# Tuning a nanobody against a DUF7666 protein, one side chain at a time

The target is a DUF7666 domain-containing protein from Eubacteriales: MIAYKAFQKNLSCLGFQYKETEWNYTEKAACRKTGFHCAENPLDCLIYYSNPDLAQYCVVEVAGERQEEGDDSKIACTQLRIVRRLTLLELLIEGVAYMLQYPHRRLSKIIQIEKGSPMGGFTVVRGKHPIGKGRKDTILLLIREDIKGNIVNFSVIIIDGKEYVPNVYYDFDGRKAEE

The starting binder is a nanobody (VHH): EVQLVESGGGVVQPGGSLRLSCAASGFTFSDYSMYWYRQAAGIERELIASIFSSGITFYVKSVKGRFTISRDNSENTMYLQMNSLRAEDTGLYYCAKGPKDKRIIGYNHGIFIDYWGQGTLVTVSS

This is the structural model for those sequences.
């Protein structure tokens, strides 16, 4: 099973040091207690690991005993293998793909509606006319919906402090929006 | 004048592989996101893969894990490596160019596509 996990930069999490090239094993899996924890929805990695300077995001494969809890996409497992490393932008794009694949599933808590402000290293907004702003060196992801709320396009803007400046609202087309 | 010329289409057995190419000219290739679309008979063109100017990629579910989009900015060429081909992959494959923008615009409603290639036919049959 493919899932997503955020680690500290050295590929550790909660005191466990993960091996990058092979399966990692633990004896028991219970959500919020024991085992390896990851997310089916890539955007749920960002709830607690929102700063890409402090986190390493990965695609992971999970196996062995599993437990899932119903209030987010969290999975506890006894076997985990790191498949590849992801940048924050790559994780966000996997999140768009997830939402397109499962359009009726609950939205991640990191999604803002119509108008959004920075959350750590990103601002992710869904809406008919989405606008958002970010801090320097953050990613603004604007996801445009049709009248029925279906995703029709997305736009990624990097707040580099040059072409796109911090604390300024931008619309889907990259134009300054709030006036 | 912008030109997008696809090549590499053909007839292949199920489970086989093909590599499509899109030679681009008339614009600064490295500044643009590029796209592969396909069209089966009786169906609207659908986006299958995007590659951003940064090299970051996006795939729709039906091809993810089987197809690989890539680009060579020094050759002004985009590629689509198609593996594990199925009968439902049969169709015309189009190279597409978005507007000049550092934004990633890539979902199946094609409203931001500036230019299309002529298409290359892929037929998957035994």
């Amino acid at each position: 099973m493919i899932a997503y996990k955020a680690f500290q930069k050295n590929l550790s999490c909660l005191g466990f040091q993960y091996k990058e090239t092979e399966w990692n094993y633990t004896e028991k899996a219970a959500c919020r207690k024991t085992g390896f924890h990851c997310a089916e929805n890539p955007l749920d990695c960002l709830i607690y690991y929102s700063n890409p300077d402090l986190a390493q995001y990965c695609v992971v494969e999970v196996a062995g005993e599993r437990q899932e809890e119903g209030d987010d996409s969290k999975i506890a497992c006894t076997q985990l293998r790191i498949v590849r490393r992801l940048t924050l932008l790559e994780l966000l794009i996997e999140g768009v793909a997830y939402m397109l694949q499962y359009p009726h599933r609950r939205l991640s808590k990191i999604i803002q509606i119509e108008k959004g402000s920075p959350m750590g290293g990103f601002t992710v907004v869904r809406g008919k006319h989405p606008i958002g702003k970010g801090r320097k060196d953050t990613i603004l992801l604007l996801i445009r919906e049709d009248i029925k709320g279906n995703i029709v396009n997305f736009s990624v803007i990097i707040i580099d402090g040059k072409e796109y400046v911090p604390n300024v609202y931008y619309d889907f087309d990259g134009r300054k929006a709030e006036e | 004048e912008v030109q997008l010329v696809e090549s590499g289409g053909g007839v292949v057995q199920p489970g086989g592989s093909l590599r499509l190419s899109c030679a681009a000219s008339g614009f600064t290739f490295s500044d643009y996101s590029m796209y592969w679309y396909r069209q089966a008979a009786g169906i609207e063109r659908e986006l299958i893969a995007s590659i951003f100017s940064s090299g970051i990629t996006f795939y729709v579910k039906s091809v993810k894990g089987r197809f690989t989009i890539s680009r060579d900015n020094s050759e002004n060429t985009m590629y689509l490596q198609m593996n594990s081909l199925r009968a439902e992959d049969t169709g015309l494959y189009y190279c597409a160019k978005g507007p000049k923008d550092k934004r990633i615009i890539g979902y199946n409603h094609g409203i931001f596509i500036d230019y299309w290639g002529q298409g290359t036919l892929v037929t998957v049959s035994s």

The site on the target combines a helix, from Leu89 to Gln101, with a strand from Val152 to Ile157 and nearby loop residues such as Phe172 and Asp173. Residues are numbered sequentially along each chain, without an antibody numbering scheme.

All structures and outcomes here are computed, and none has been confirmed by experiment. Each variant adds one nanobody mutation to the baseline, the best design so far, and is compared with it.

## 1. Phe52Pro

Proline replaces an aromatic residue in the nanobody's CDR2 loop. The starting design cannot be placed reliably on the target, so Phe52 has no contacts to assign. Predicted affinity is lower. The variant's placement is uncertain too, leaving the cause open, though proline's rigid backbone may distort the loop.

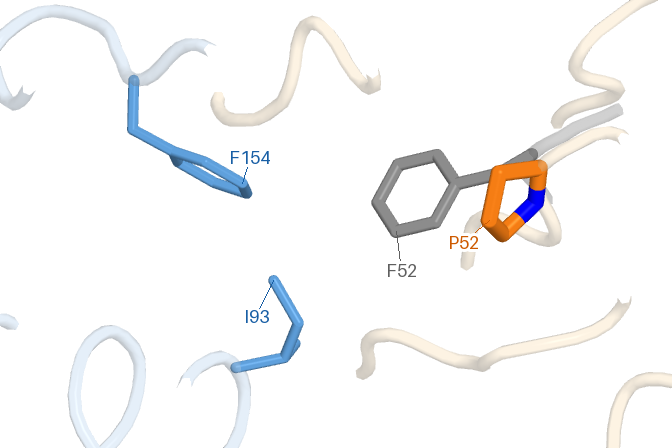
Phe52Pro near target Ile93 and Phe154, with the old side chain in gray, the new one in orange and target residues in blue. Only one of the repeated predictions is pictured each time, with dashes for its possible hydrogen bonds; some don't hold up in repeat predictions, and the text doesn't count them.

## 2. Arg103Ser

In CDR3, a long, positively charged arginine, whose partners are still undefined, becomes a small serine. The predicted effect is negative. Neither design settles into a trustworthy binding mode, so contacts cannot explain the difference.

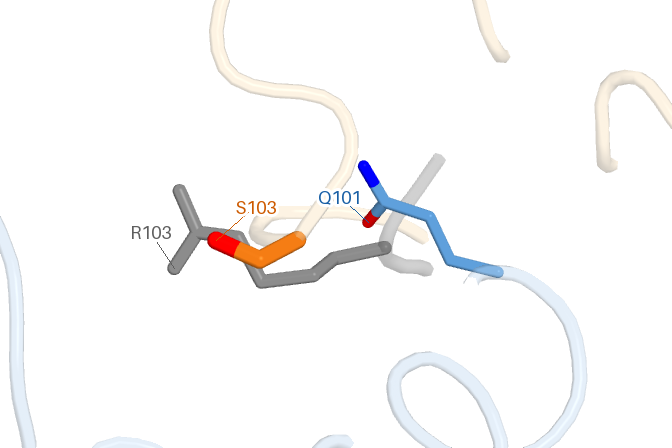
An overlay of Arg103Ser near target Gln101.

## 3. Asn108Leu

Further along CDR3, a polar asparagine with no assignable contacts gives way to leucine. The modelled interaction gets stronger, and this variant becomes the baseline.

The complex now has a well-defined arrangement. Leu108 nestles against target Leu100, Ile151, Val152 and Phe154, and its backbone hydrogen-bonds to that of Val152. Leucine is about the size of asparagine, but probably suits this greasy patch because it has no polar amide to pull out of water.

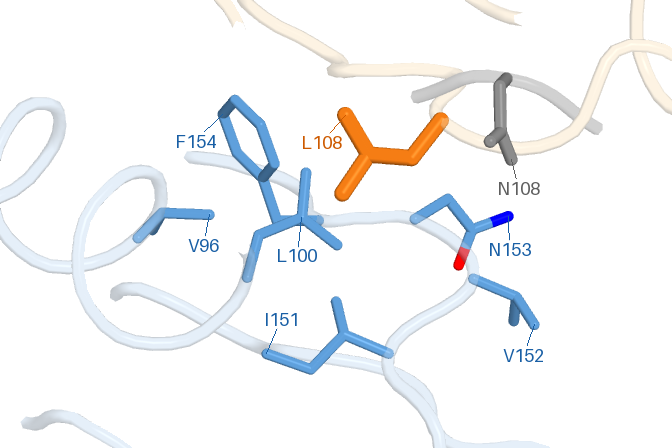
Asn108Leu among target Leu100, Ile151, Val152 and Phe154.

## 4. Phe58Tyr

Phe58 in CDR2 lies against target Ile93, Val96, Ala97, Leu100 and Phe154, and tyrosine adds one hydroxyl to its ring. This is expected to reduce affinity. The nanobody's position becomes uncertain again, plausibly because those nonpolar side chains offer the hydroxyl no hydrogen-bond partner.

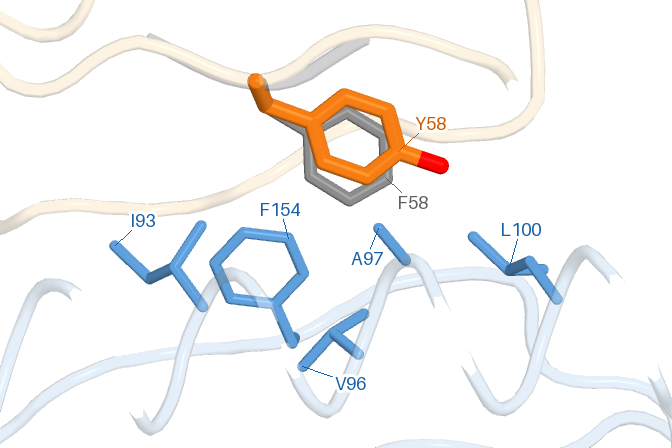
Phe58Tyr beside target Ile93, Val96, Ala97, Leu100 and Phe154.

## 5. Ile104Phe

Phenylalanine replaces a CDR3 isoleucine that rests against target Val156 and shares a backbone hydrogen bond with it. Predicted affinity is much lower, and no dependable complex emerges. Both residues are hydrophobic, so shape is the likely issue: branched isoleucine favors an extended strand, while the larger ring may not fit between closely paired chains.

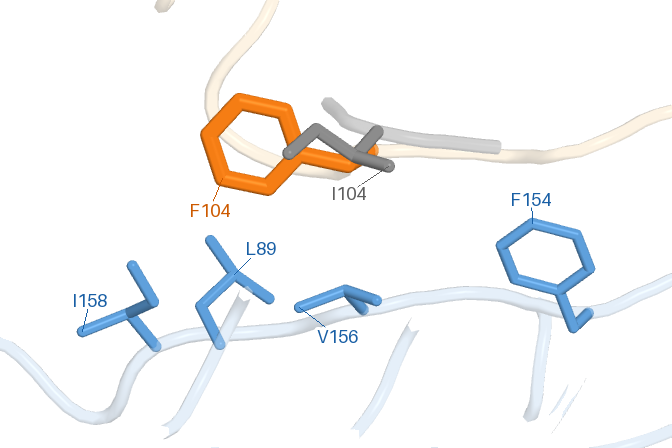
Ile104Phe with target Leu89, Phe154, Val156 and Ile158.

## 6. Ile105Ser

The next nanobody residue, Ile105, contacts target Phe172. With serine in its place, the modelled interaction gets far weaker and loses its defined geometry. A short, polar side chain presumably cannot cover the aromatic ring as isoleucine does.

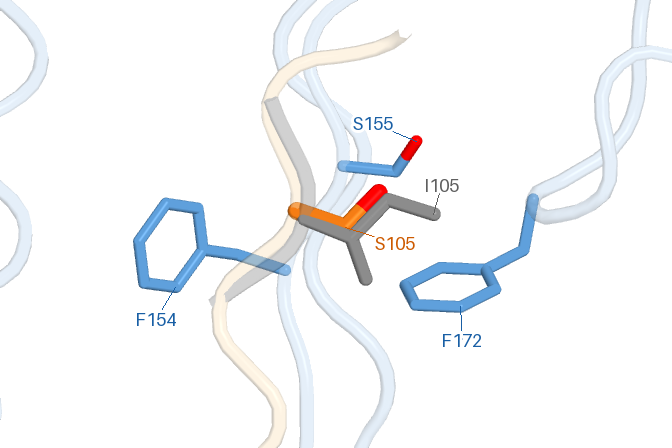
Ile105Ser near target Phe154, Ser155 and Phe172.

## 7. Gly106Asp

Gly106 forms a backbone hydrogen bond with target Phe154, and aspartate gives this position a charged side chain. The predicted effect is strongly negative, with no reliable docking. Glycine probably lets the two backbones approach closely, leaving little room for extra atoms or for the water a charge needs.

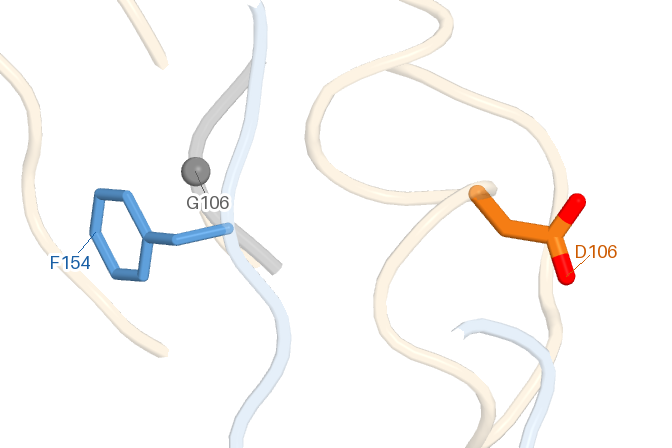
An overlay of Gly106Asp beside target Phe154.

## 8. Arg103Gly

In the current baseline, Arg103 hydrogen-bonds to target Ser155 and to the backbone of Phe172 and Asp173, while also leaning on Asp173. Changing it to glycine is expected to reduce affinity sharply. The binding mode is no longer clear. Losing the side chain removes those hydrogen bonds and may also leave CDR3 too flexible.

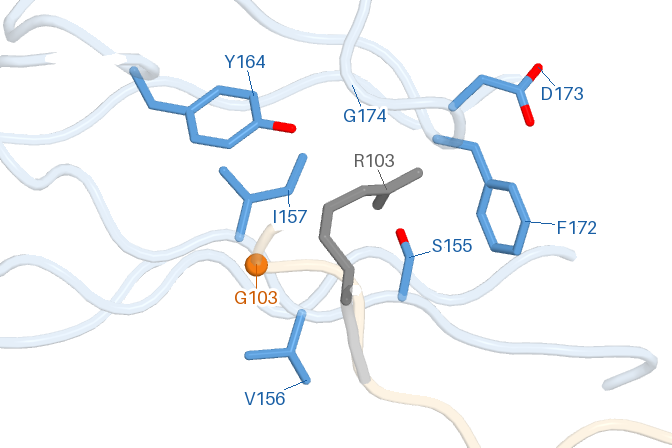
Arg103Gly with target Ser155, Phe172, Asp173 and their neighbors.

## 9. Phe52Ile

Nanobody Phe52 now touches target Phe154. Isoleucine keeps the position hydrophobic but trades the flat ring for a branched chain. Predicted affinity is far lower, and the variant has no settled place on the target. Since proline also fares poorly here, the ring itself may matter, either for contact or for supporting the nanobody's loops.

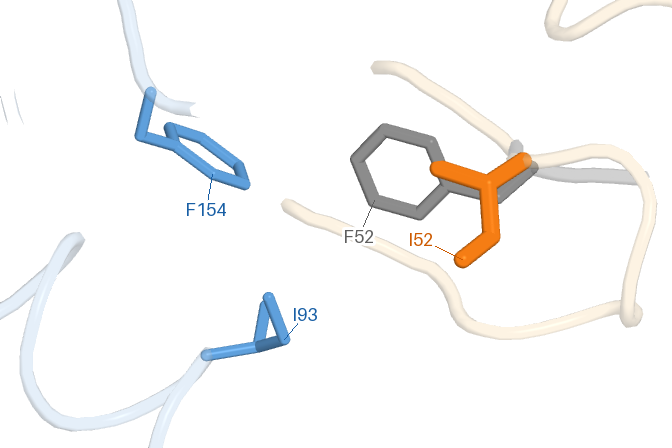
An overlay of Phe52Ile near target Ile93 and Phe154.

## 10. Phe112Gly

Phe112 in CDR3 only grazes target Val152 and Asn153, and glycine removes its side chain altogether. The modelled interaction gets much stronger, so the mutation joins Asn108Leu in the baseline.

Gly112 makes no consistent target contact. Two contacts also disappear elsewhere: nanobody Phe52 with target Phe154, and nanobody Phe58 with target Leu100. The contacts therefore do not explain the gain. One possibility is that less bulk and a freer backbone let CDR3 sit more comfortably.

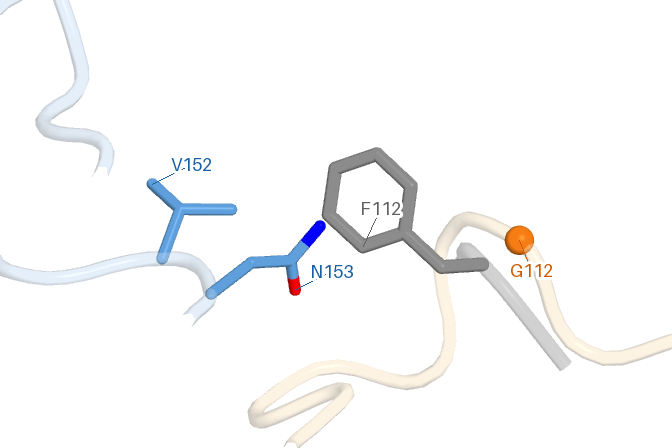
Phe112Gly near target Val152 and Asn153.

## 11. Arg103His

Arg103 still hydrogen-bonds to the target backbone at Phe172 and Asp173. Histidine offers a shorter, mostly neutral side chain that can also form hydrogen bonds. The predicted effect is strongly negative.

His103 merely brushes target Ser155, Val156, Ile157, Tyr164 and Asp173, and nanobody Leu108 loses its backbone bond to target Val152. Histidine seems to lack the reach to hold the target loop.

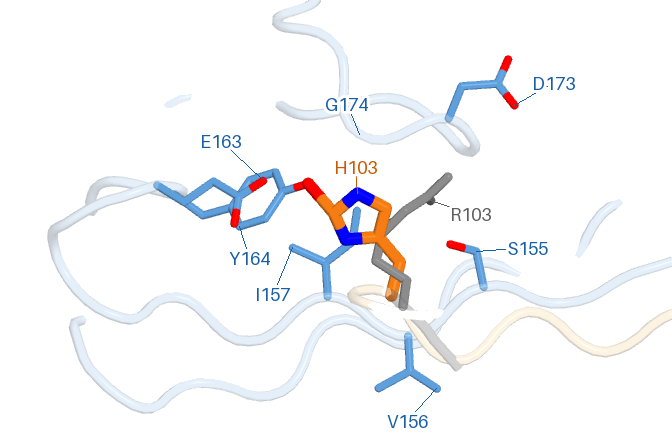
Arg103His among target Ser155, Val156, Ile157, Tyr164 and Asp173.

## 12. Tyr59Trp

Tyr59 in CDR2, which has only marginal contact with target Ala97, is enlarged to tryptophan. Predicted affinity is essentially unchanged, and the baseline keeps tyrosine. Tryptophan touches Ala97 just as lightly, which suggests that its extra surface adds little to the interface.

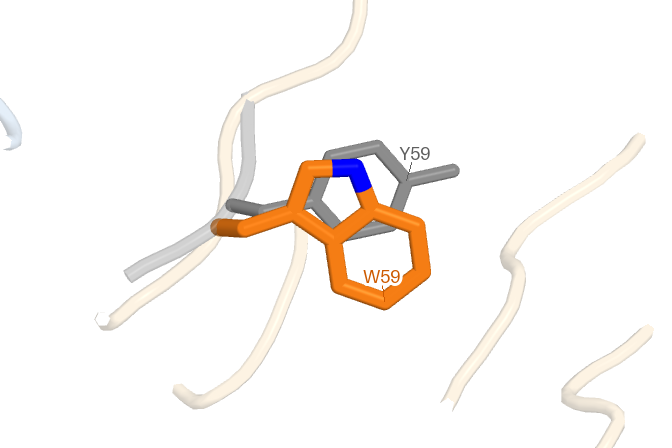
Tyr59Trp, with no target residue close enough to be drawn.

## 13. Ile111Asp

Ile111 in CDR3 skims target Asn153, and aspartate swaps its hydrocarbon side chain for a negatively charged one. This is expected to enhance affinity, and the mutation is carried forward. Asp111 has the same faint contact, so no new interaction accounts for the result. A polar residue may simply be better suited to the rim of the interface.

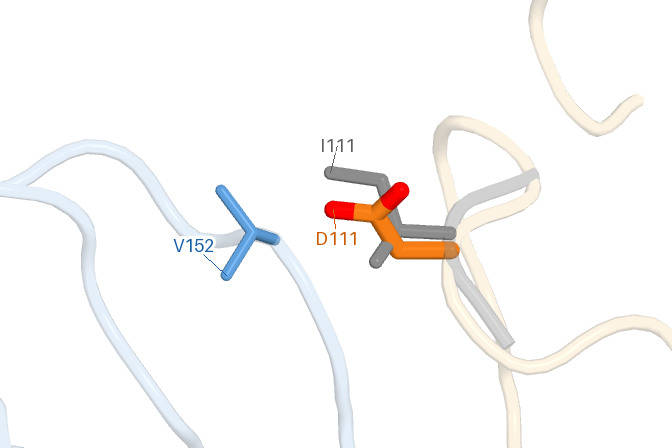
Ile111Asp near target Val152.

## 14. Tyr107Gln

Glutamine replaces Tyr107, a CDR3 residue in light contact with target Val152 and Asn153. The modelled interaction gets weaker.

Gln107 actually gains a hydrogen bond and closer packing with Asn153, while nanobody His109 loses its contact with target Val152. The tyrosine may help shape the loop in a way that the new bond does not make up for.

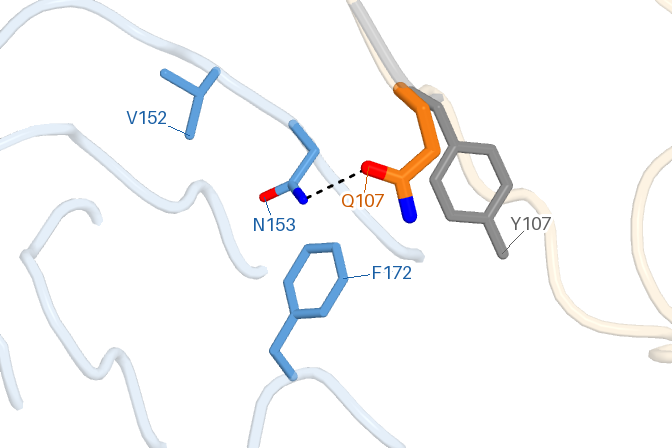
Tyr107Gln with target Val152, Asn153 and Phe172.

## 15. Phe58Ala

Phe58 now covers target Ile93, Val96, Ala97 and Phe154, and alanine trims it to a methyl group. Predicted affinity is much lower, and the nanobody can no longer be positioned with confidence. Together with the tyrosine result, this suggests that the patch needs a side chain that is both large and nonpolar.

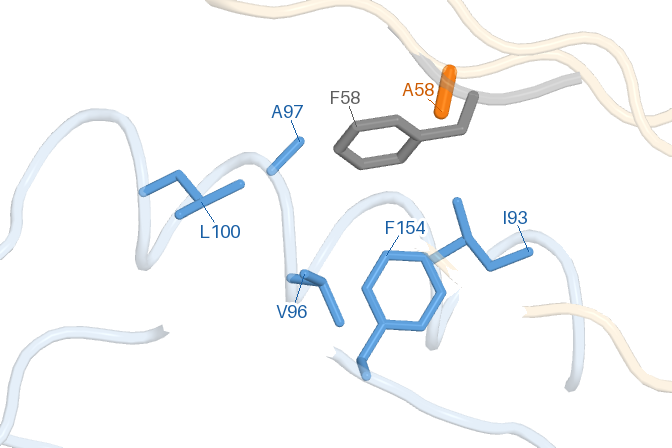
Phe58Ala beside target Ile93, Val96, Ala97 and Phe154.

## 16. Arg103Trp

Bulky tryptophan takes the place of the arginine that bonds to the backbone of target Phe172 and Asp173. The modelled interaction gets far weaker.

Trp103 presses against target Val156, Ile157, Tyr164, Asp173 and Gly174, but the hydrogen bonds are gone. Serine, glycine, histidine and tryptophan all fall short, probably because none combines arginine's length with a charged tip rich in hydrogen-bond donors.

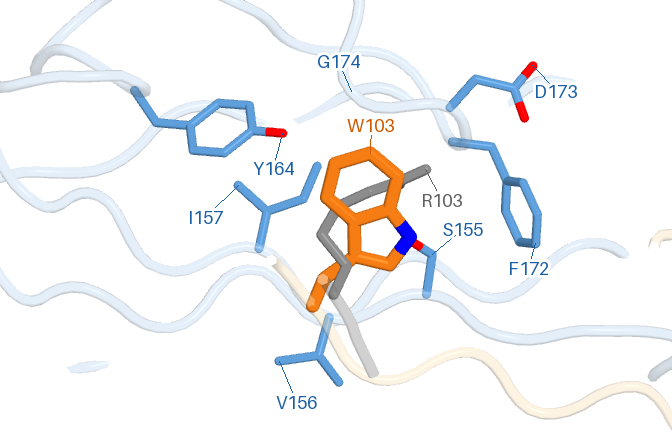
Arg103Trp among target Val156, Ile157, Tyr164, Asp173 and Gly174.

## 17. Leu108Glu

Leu108 sits against target Leu100, Ile151 and Val152, with a backbone bond to Val152. Substituting glutamate is expected to reduce affinity greatly. As with the original asparagine, no well-defined complex forms in the prediction. Burying a charge among these hydrophobic residues is likely to be costly.

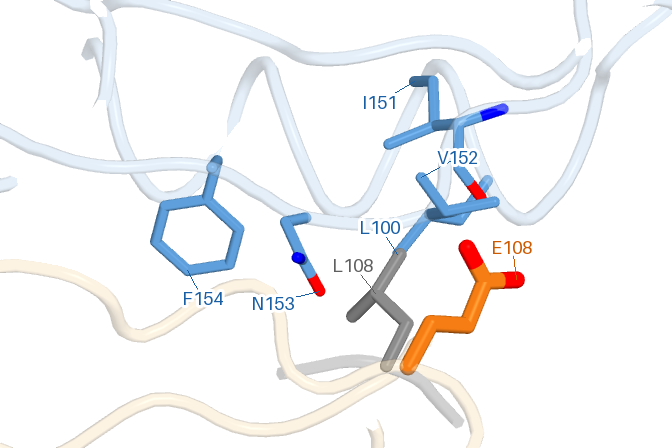
An overlay of Leu108Glu with target Leu100, Ile151, Val152 and Phe154.

## 18. Ile56Phe

Ile56 in CDR2 contacts Leu89 on the target helix, and phenylalanine supplies a larger, flatter side chain. The predicted effect is positive, and the mutation is kept.

Phe56 retains Leu89 and reaches target Glu90 and Ile93 as well. Broader coverage of the helix probably explains the gain, which comes even though nanobody His109 loses its contact with target Val152.

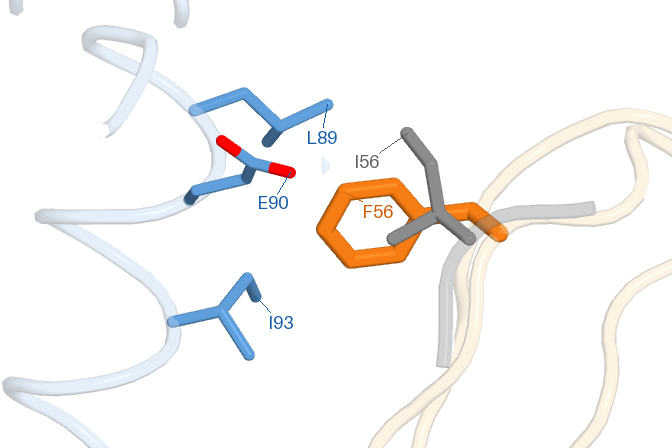
Ile56Phe beside target Leu89, Glu90 and Ile93.

## The resulting design

The best design of the series carries Ile56Phe/Asn108Leu/Ile111Asp/Phe112Gly. Its predicted affinity is far higher than that of the start, and its interface is modelled with confidence.

Its sequence is: EVQLVESGGGVVQPGGSLRLSCAASGFTFSDYSMYWYRQAAGIERELIASIFSSGFTFYVKSVKGRFTISRDNSENTMYLQMNSLRAEDTGLYYCAKGPKDKRIIGYLHGDGIDYWGQGTLVTVSS

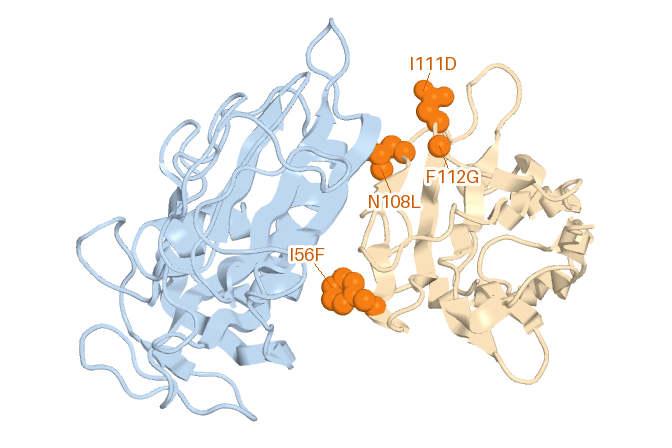
The whole final complex, with the target in pale blue, the nanobody in pale orange and the side chains that differ from the start as orange spheres.

## What this target wants from a binder

The predictions favor a CDR3 that runs alongside the target strand, with nanobody residues 104, 106 and 108 bonding backbone to backbone with target Val156, Phe154 and Val152. The preferred side chains are isoleucine at 104 and 105, glycine at 106 and hydrophobic leucine at 108. Just before this stretch, Arg103 reaches the backbone of target Phe172 and Asp173, and no replacement tried matches it.

Against the target helix, the predictions favor nonpolar rings at nanobody positions 56 and 58. Phe52 is also worth keeping, although its direct contact does not persist. The framework adds Lys61 against target Ala97 and Gln101, and Lys64 in a salt bridge with target Glu94, albeit near the like charge of target Arg84. Neither lysine is varied, so their contributions are untested.

At the rim, aspartate at nanobody position 111 and glycine at 112 are favored over the original hydrophobic residues. The changes to avoid are polar groups at 58, 105 or 108, a small residue at 58, and extra bulk at 104 or 106. New contacts alone are a poor guide: Gln107 and Trp103 both make some, yet both lower predicted affinity.